Side chains at the interface of a minibinder and an anti-sigma factor antagonist

A protein surface that mixes greasy and polar groups poses an awkward problem: a binder has to cover the hydrocarbon without stranding hydroxyls and charges away from water. This site, on an anti-sigma factor antagonist from Eubacteriales, set leucines and isoleucines among serine, threonines and charged residues.

The target sequence: MSLVIDKQYDGFNKRWSMQLAGEVDIYTAGQLKESFTSMLEEKKDTIEIDAKDLEYIDSTGLGVLIGVLKKLKEEDKNVIILNIKPSIKKLLHITGLDKIFIIE

The starting design, a helical minibinder of 75 residues: SRRARIREVAYAFAAVDFGGPSDNPPDFRLMDRATVRRFLERVADMASDLFDFLAARFGLTRDELIDEMTDILRE

This is the structural model for those sequences.
């Protein structure tokens, strides 16, 4: 199980650009949560996640995503998820999370 | 129906949280209720914001949601 996280603040578009590669599960969810915490400490802004290389996410990972979204909504900011694979998109639909994340 | 949607969620979580590398979860019908419920409680503790979201979506308390999912997985 491994997760690679790349992140950069895009000052032109005033949002975070993040790329996730690998798996988000109980072993890597802490890494993702720490990245979100660090990002929001620096600048509390919309996070755009490129998920093209995200192979897997479980309930722990979904919980982390909801947690950061709740904090962002305090400032009317969003989580945008791009290039999500069909199996994960189906999971978001079944849970109803597709209604609170922006899925492109 | 609400129960049908909860069933879809329960089966999805069984696959991703309990299935291991092959996405092959255990047959929960072979486990006693308390054991299945305890597994779901642990998932809910580790994914508390998710379970709060789902409970609100379904108009249930967290405990009621866990109870329904437990019963569904054992059907």
């Amino acid at each position: 199980m491994s997760l690679v996280i790349d992140k950069q603040y895009d000052g032109f578009n005033k949002r975070w650009s993040m790329q996730l590669a690998g798996e988000v599960d109980i072993y890597t969810a802490g890494q993702l949560k720490e990245s979100f915490t660090s990002m929001l400490e620096e600048k509390k802004d919309t996070i755009e996640i490129d998920a093209k290389d995200l192979e897997y996410i479980d309930s722990t990972g979904l919980g982390v995503l909801i947690g950061v979204l709740k904090k962002l909504k305090e400032e009317d900011k969003n989580v945008i998820i791009l290039n999500i694979k069909p199996s994960i998109k189906k999971l978001l639909h079944i849970t109803g999370l597709d209604k609170i994340f922006i899925i492109e | 129906s609400r129960r049908a949607r909860i069933r879809e969620v329960a089966y999805a979580f069984a696959a991703v949280d309990f299935g291991g590398p092959s996405d092959n979860p255990p047959d929960f019908r072979l486990m006693d209720r308390a054991t299945v419920r305890r597994f779901l409680e642990r998932v809910a503790d580790m994914a508390s914001d998710l379970f709060d979201f789902l409970a609100a979506r379904f108009g249930l308390t967290r405990d009621e949601l866990i109870d329904e999912m437990t019963d569904i997985l054992r059907e």

All structures and outcomes described here were computed from models of the interface, and none was measured. Each candidate was built on the running best, initially the starting design, and compared with it.

With p.Ala47Leu/p.Leu50Phe, predicted affinity was far lower. The binder's Ala47, in the loop before its third helix, had rested against target Ser59, while Leu50 on that helix met target Ser59, Leu62 and Ile66. The candidate could not be placed reliably on the target. Crowding by two larger side chains was a plausible cause, though neither could be blamed alone.

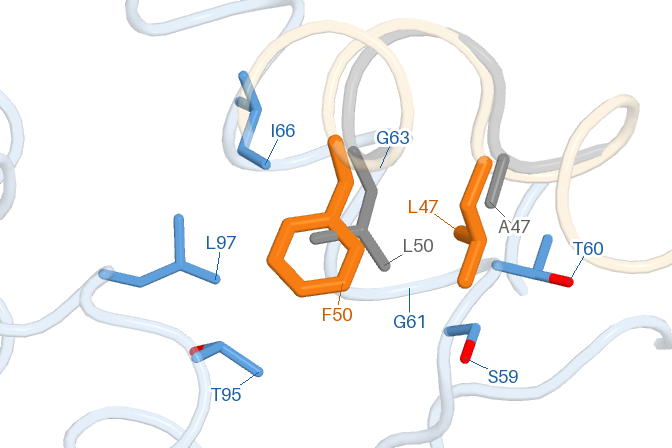
The p.Ala47Leu/p.Leu50Phe candidate laid onto the earlier pose, with old side chains in gray, new ones in orange and target residues, including Ser59, Gly63 and Ile66, in blue. Here and below, any dashes link polar atoms that lie close in one sampled model; the discussion ignores those that don't recur across predictions.

The single substitution p.Leu50Thr left the modelled interaction about as strong as before. Threonine gave up leucine's packing but hydrogen-bonded to the backbone of target Ser59 and Gly63, and binder Asp49 settled against Gly63. The new contacts may have offset the lost ones. The running best kept its leucine.

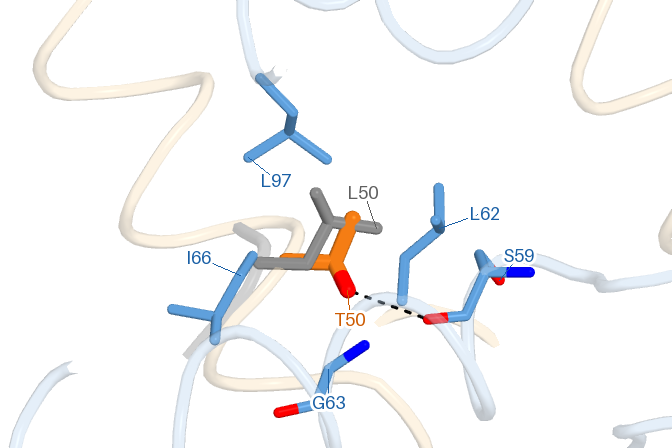
The p.Leu50Thr substitution beside target Ser59, Leu62, Gly63 and Ile66.

Combining p.Ala47Tyr/p.Arg57Thr made the modelled interaction much weaker. Arg57, on the binder's third helix, had hydrogen-bonded to the backbone of target Ile94 and Thr95 and leaned on Thr95. No dependable binding arrangement emerged for the candidate. Threonine may have been too short to reach that backbone, or tyrosine too large for alanine's place beside target Ser59.

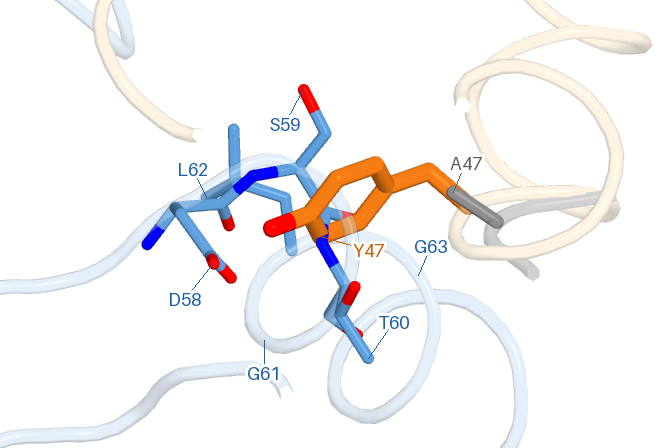
The p.Ala47Tyr substitution laid onto the earlier pose, near target Asp58, Ser59 and Thr60.

After p.Val43Ala, predicted affinity was essentially unchanged. Valine, on the binder's second helix, had only grazed target Ser59, so there was probably little to lose when alanine made no lasting contact. Binder Phe13 picked up a contact with target Leu62, but the candidate was not retained.

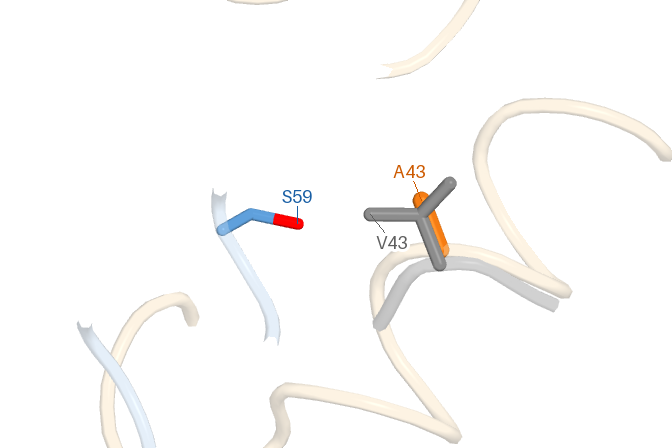
The p.Val43Ala substitution next to target Ser59.

The pair p.Leu50Ala/p.Leu54Arg lowered predicted affinity sharply. Both leucines had faced the target from the third helix, Leu54 lying against target Thr95, and without them the binder's position was uncertain. Alanine offers little packing surface and arginine is costly to bury, so either could have contributed.

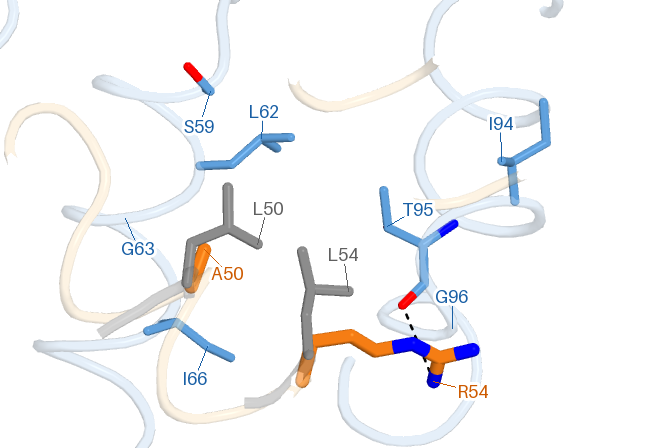
The p.Leu50Ala/p.Leu54Arg substitutions with target Ser59, Leu62, Ile66 and Thr95.

For p.Asp49Met/p.Leu50Glu, the modelled interaction was far weaker. Binder Asp49 had lain against target Ile66 and formed a salt bridge with Lys70. Methionine cannot supply that charge pairing, and glutamate would have brought an acid close to target Leu62 and Ile66. With no trustworthy model of the complex, both explanations remained inferences.

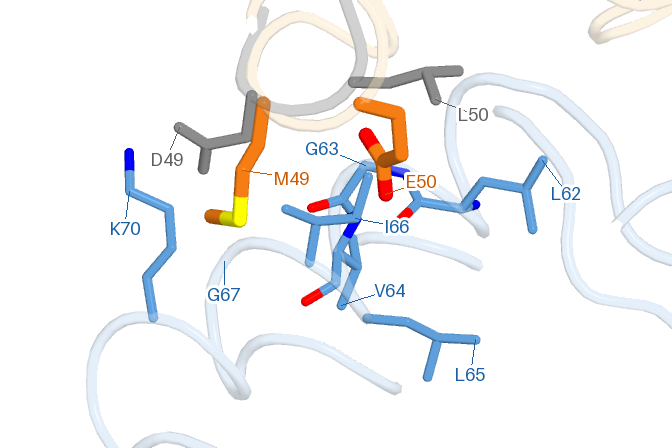
The p.Asp49Met/p.Leu50Glu candidate laid onto the earlier pose, near target Leu62, Ile66 and Lys70.

With p.Asp23Gly/p.Phe39Arg, predicted affinity was higher, and this candidate became the running best. Neither binder position, 23 in a loop or 39 on the second helix, touched the target consistently before or after. Binder Phe13 gained packing against target Leu62, but that had also happened with p.Val43Ala, to no benefit. The contacts therefore did not explain the gain, and the substitutions went forward together with their separate roles unknown.

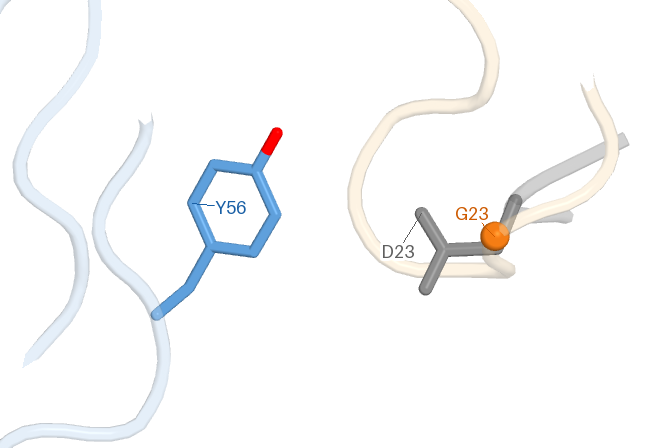
The p.Asp23Gly substitution with target Tyr56.

Adding p.Ala47Thr weakened the modelled interaction, so alanine stayed. Threonine kept the contact with target Ser59 and also reached Thr60, while binder Phe13 lost touch with target Leu62. A branched side chain here may have nudged the partners out of their earlier fit. That reading agreed with the losses in the paired candidates carrying leucine or tyrosine at this position.

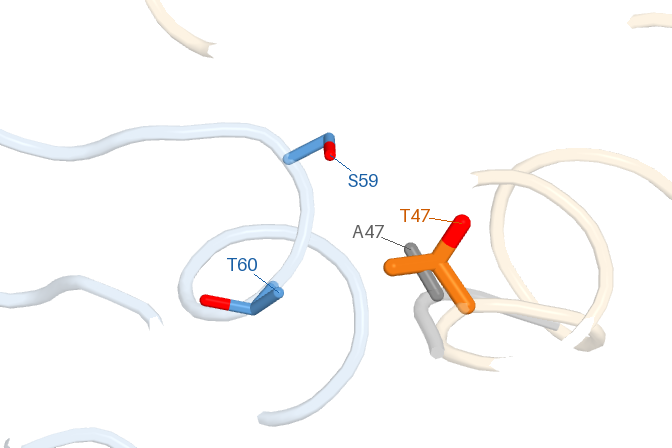
The p.Ala47Thr substitution beside target Ser59 and Thr60.

The substitution p.Val43Gln made no appreciable difference to predicted affinity and was set aside. Glutamine replaced valine's faint touch on target Ser59 with a hydrogen bond. Such a bond often just replaces one to water, which may be why glutamine, valine and alanine fared alike here.

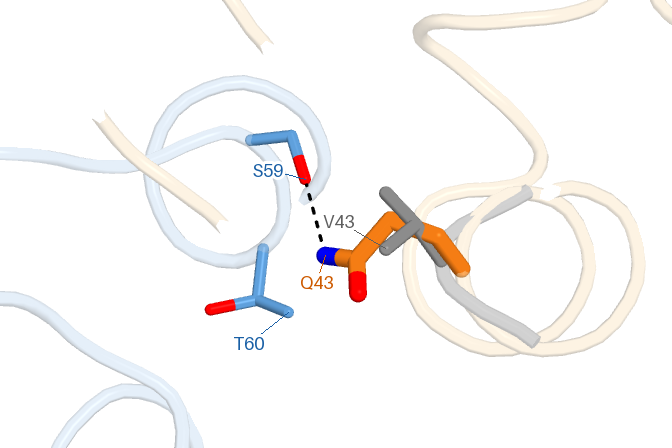
The p.Val43Gln substitution near target Ser59 and Thr60.

On the binder's first helix, p.Phe13Glu strengthened the modelled interaction and joined the running best. The phenylalanine ring had packed against target Ser59, Leu62, Leu91 and Thr95, whereas glutamate hydrogen-bonded to Ser59. Giving up so much packing might have looked costly. Perhaps the rigid ring had fitted awkwardly and a slimmer, flexible side chain eased the fit, with possible help from the new bond.

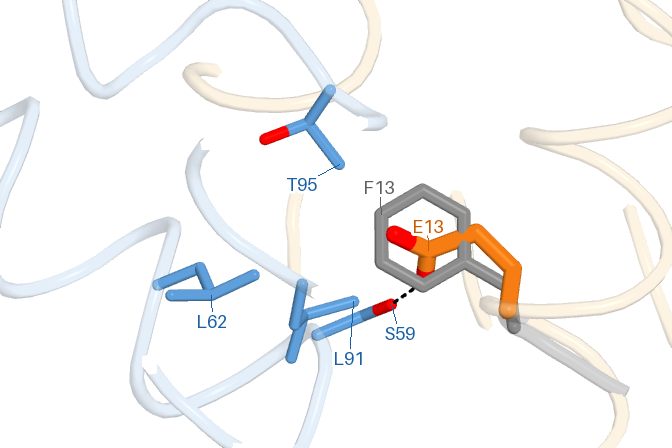
The p.Phe13Glu substitution among target Ser59, Leu62, Leu91 and Thr95.

Introducing p.Leu50Pro sent predicted affinity far lower. In place of leucine's packing against target Ser59, Leu62 and Ile66, there was no reliably docked structure. Proline lacks a backbone amide hydrogen and restricts the chain's shape, so it may have distorted this part of the third helix, where threonine had been tolerated.

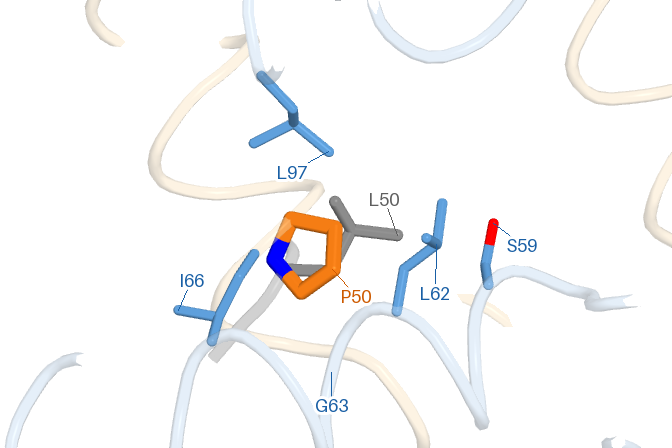
The p.Leu50Pro substitution with target Ser59, Leu62 and Ile66.

With p.Tyr11Arg, the modelled interaction held about level. Neither side chain at this first-helix position made a persistent contact with the target, which probably explained why exchanging a ring for a positive charge mattered so little. Tyrosine remained.

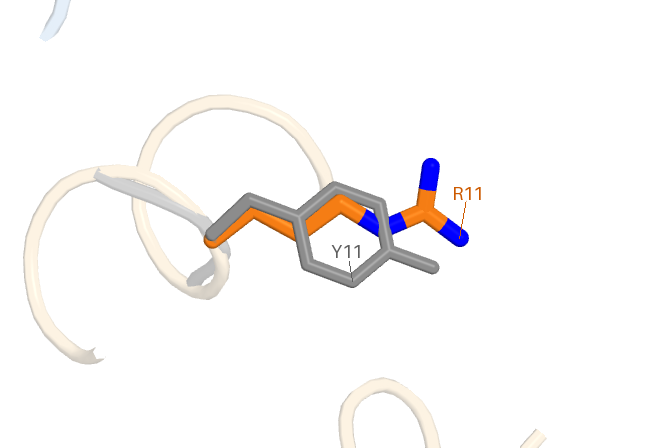
The p.Tyr11Arg substitution, with no target residue close enough to draw.

The p.Val16Ile candidate roughly matched the running best in predicted affinity and did not replace it. Like valine, isoleucine on the first helix made a backbone hydrogen bond to target Tyr56 and rested on Asp58. The larger side chain also reached target Leu91, to no evident advantage.

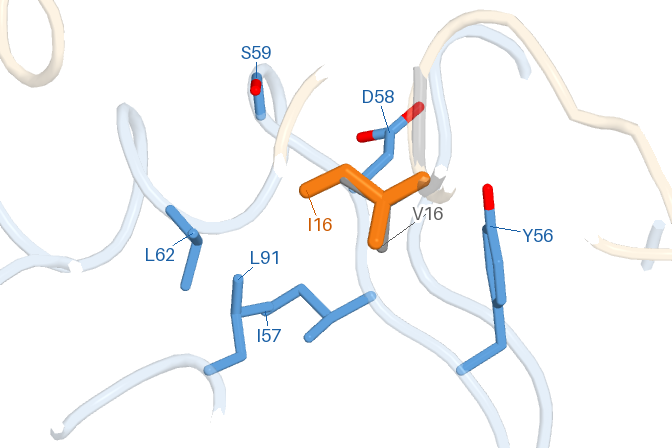
The p.Val16Ile substitution near target Tyr56, Asp58 and Leu91.

Under p.Phe51Tyr, predicted affinity stayed much the same, and phenylalanine was kept. Although it neighboured Leu50 on the binder's third helix, position 51 did not engage the target steadily with either ring. The added hydroxyl found no lasting partner across the interface.

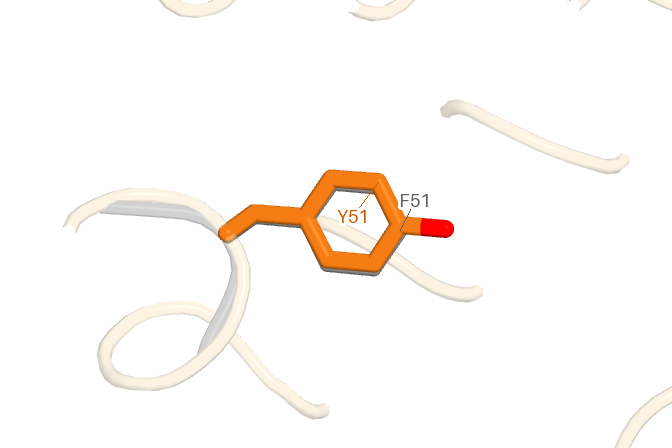
The p.Phe51Tyr substitution, with no target residue near enough to show.

Together, p.Leu50Val/p.Arg57Gln made the modelled interaction much weaker. Valine held on to target Leu62 but lost Ser59 and Ile66. Glutamine kept a hydrogen bond to the backbone of target Thr95, but lost the bond to Ile94 and the packing on Thr95. Binder Val16 gained a contact with target Leu91. The third helix seemed to have loosened at both positions, with valine unable to offer threonine's compensating hydroxyl, though the two effects could not be separated.

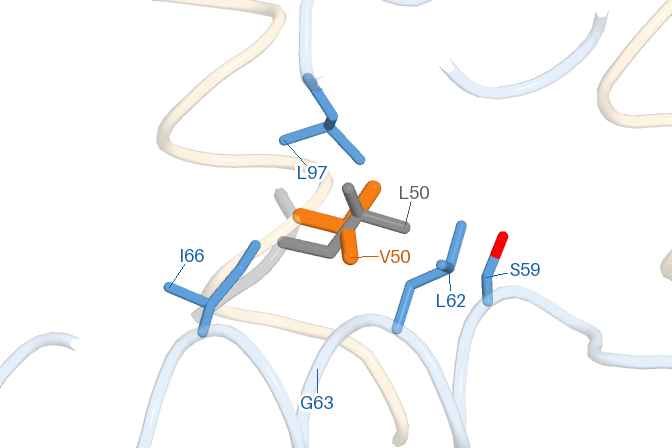
The p.Leu50Val substitution beside target Ser59, Leu62 and Ile66.

With p.Glu13Leu, predicted affinity rose, and the candidate became the running best. Glutamate's hydrogen bond disappeared, and leucine only brushed target Ser59, Leu91 and Thr95, so contacts alone did not account for the gain. One reading fitted all three residues tried here: leucine avoided both the bulk of phenylalanine and the cost of holding a charge near a partly nonpolar surface.

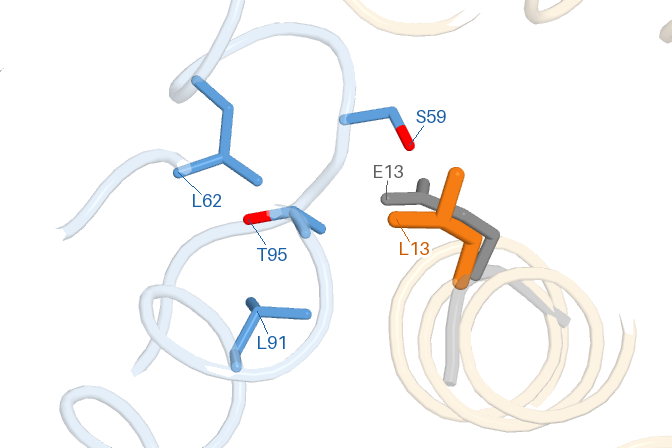
The p.Glu13Leu substitution among target Ser59, Leu62, Leu91 and Thr95.

That candidate was the best overall. It differed from the start by p.Phe13Leu/p.Asp23Gly/p.Phe39Arg, with far higher predicted affinity and a confidently modelled interface.

Its sequence: SRRARIREVAYALAAVDFGGPSGNPPDFRLMDRATVRRRLERVADMASDLFDFLAARFGLTRDELIDEMTDILRE

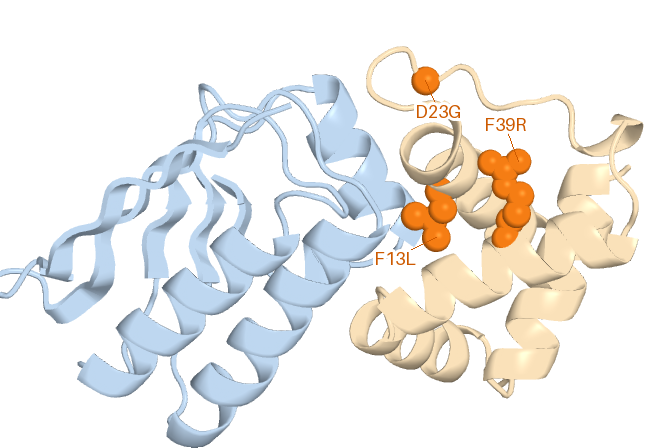
The whole final complex, with the target in pale blue, the binder in pale orange and side chains that differ from the start as orange spheres.

Taken together, the predictions favored a binder whose first and third helices carried most of the interface. On the first, Val9 and Ala12 covered target Ile94, Val16 met target Tyr56 and Asp58, and Asp17 hydrogen-bonded to target Ser59 despite the like charge of Asp58 nearby. Between these helices, binder Pro21 and Met46 rested on target Tyr56 and Ile26, respectively. On the third, nonpolar Leu50, Phe53 and Leu54 covered target Leu62, Ile66, Thr95, Gly96, Leu97 and Ile100. They were flanked by Asp49, paired with target Lys70, and Arg57, reaching the target backbone at Ile94 and Thr95. Many of these positions were never varied, and 49, 54 and 57 changed only in paired substitutions, all with much lower predicted affinity.

The clearest predicted preferences were for a small alanine at binder position 47 and for leucine at 13, ahead of glutamate and then phenylalanine. Position 50 accepted either a well-packed leucine or a hydrogen-bonding threonine. Gly23 and Arg39 were favored as a pair, while the substitutions tried at 11, 16, 43 and 51 made little difference. The models argued against extra bulk at 47 and proline at 50 and, less directly, against giving up the acid at 49, the leucine at 54 or the long arginine at 57.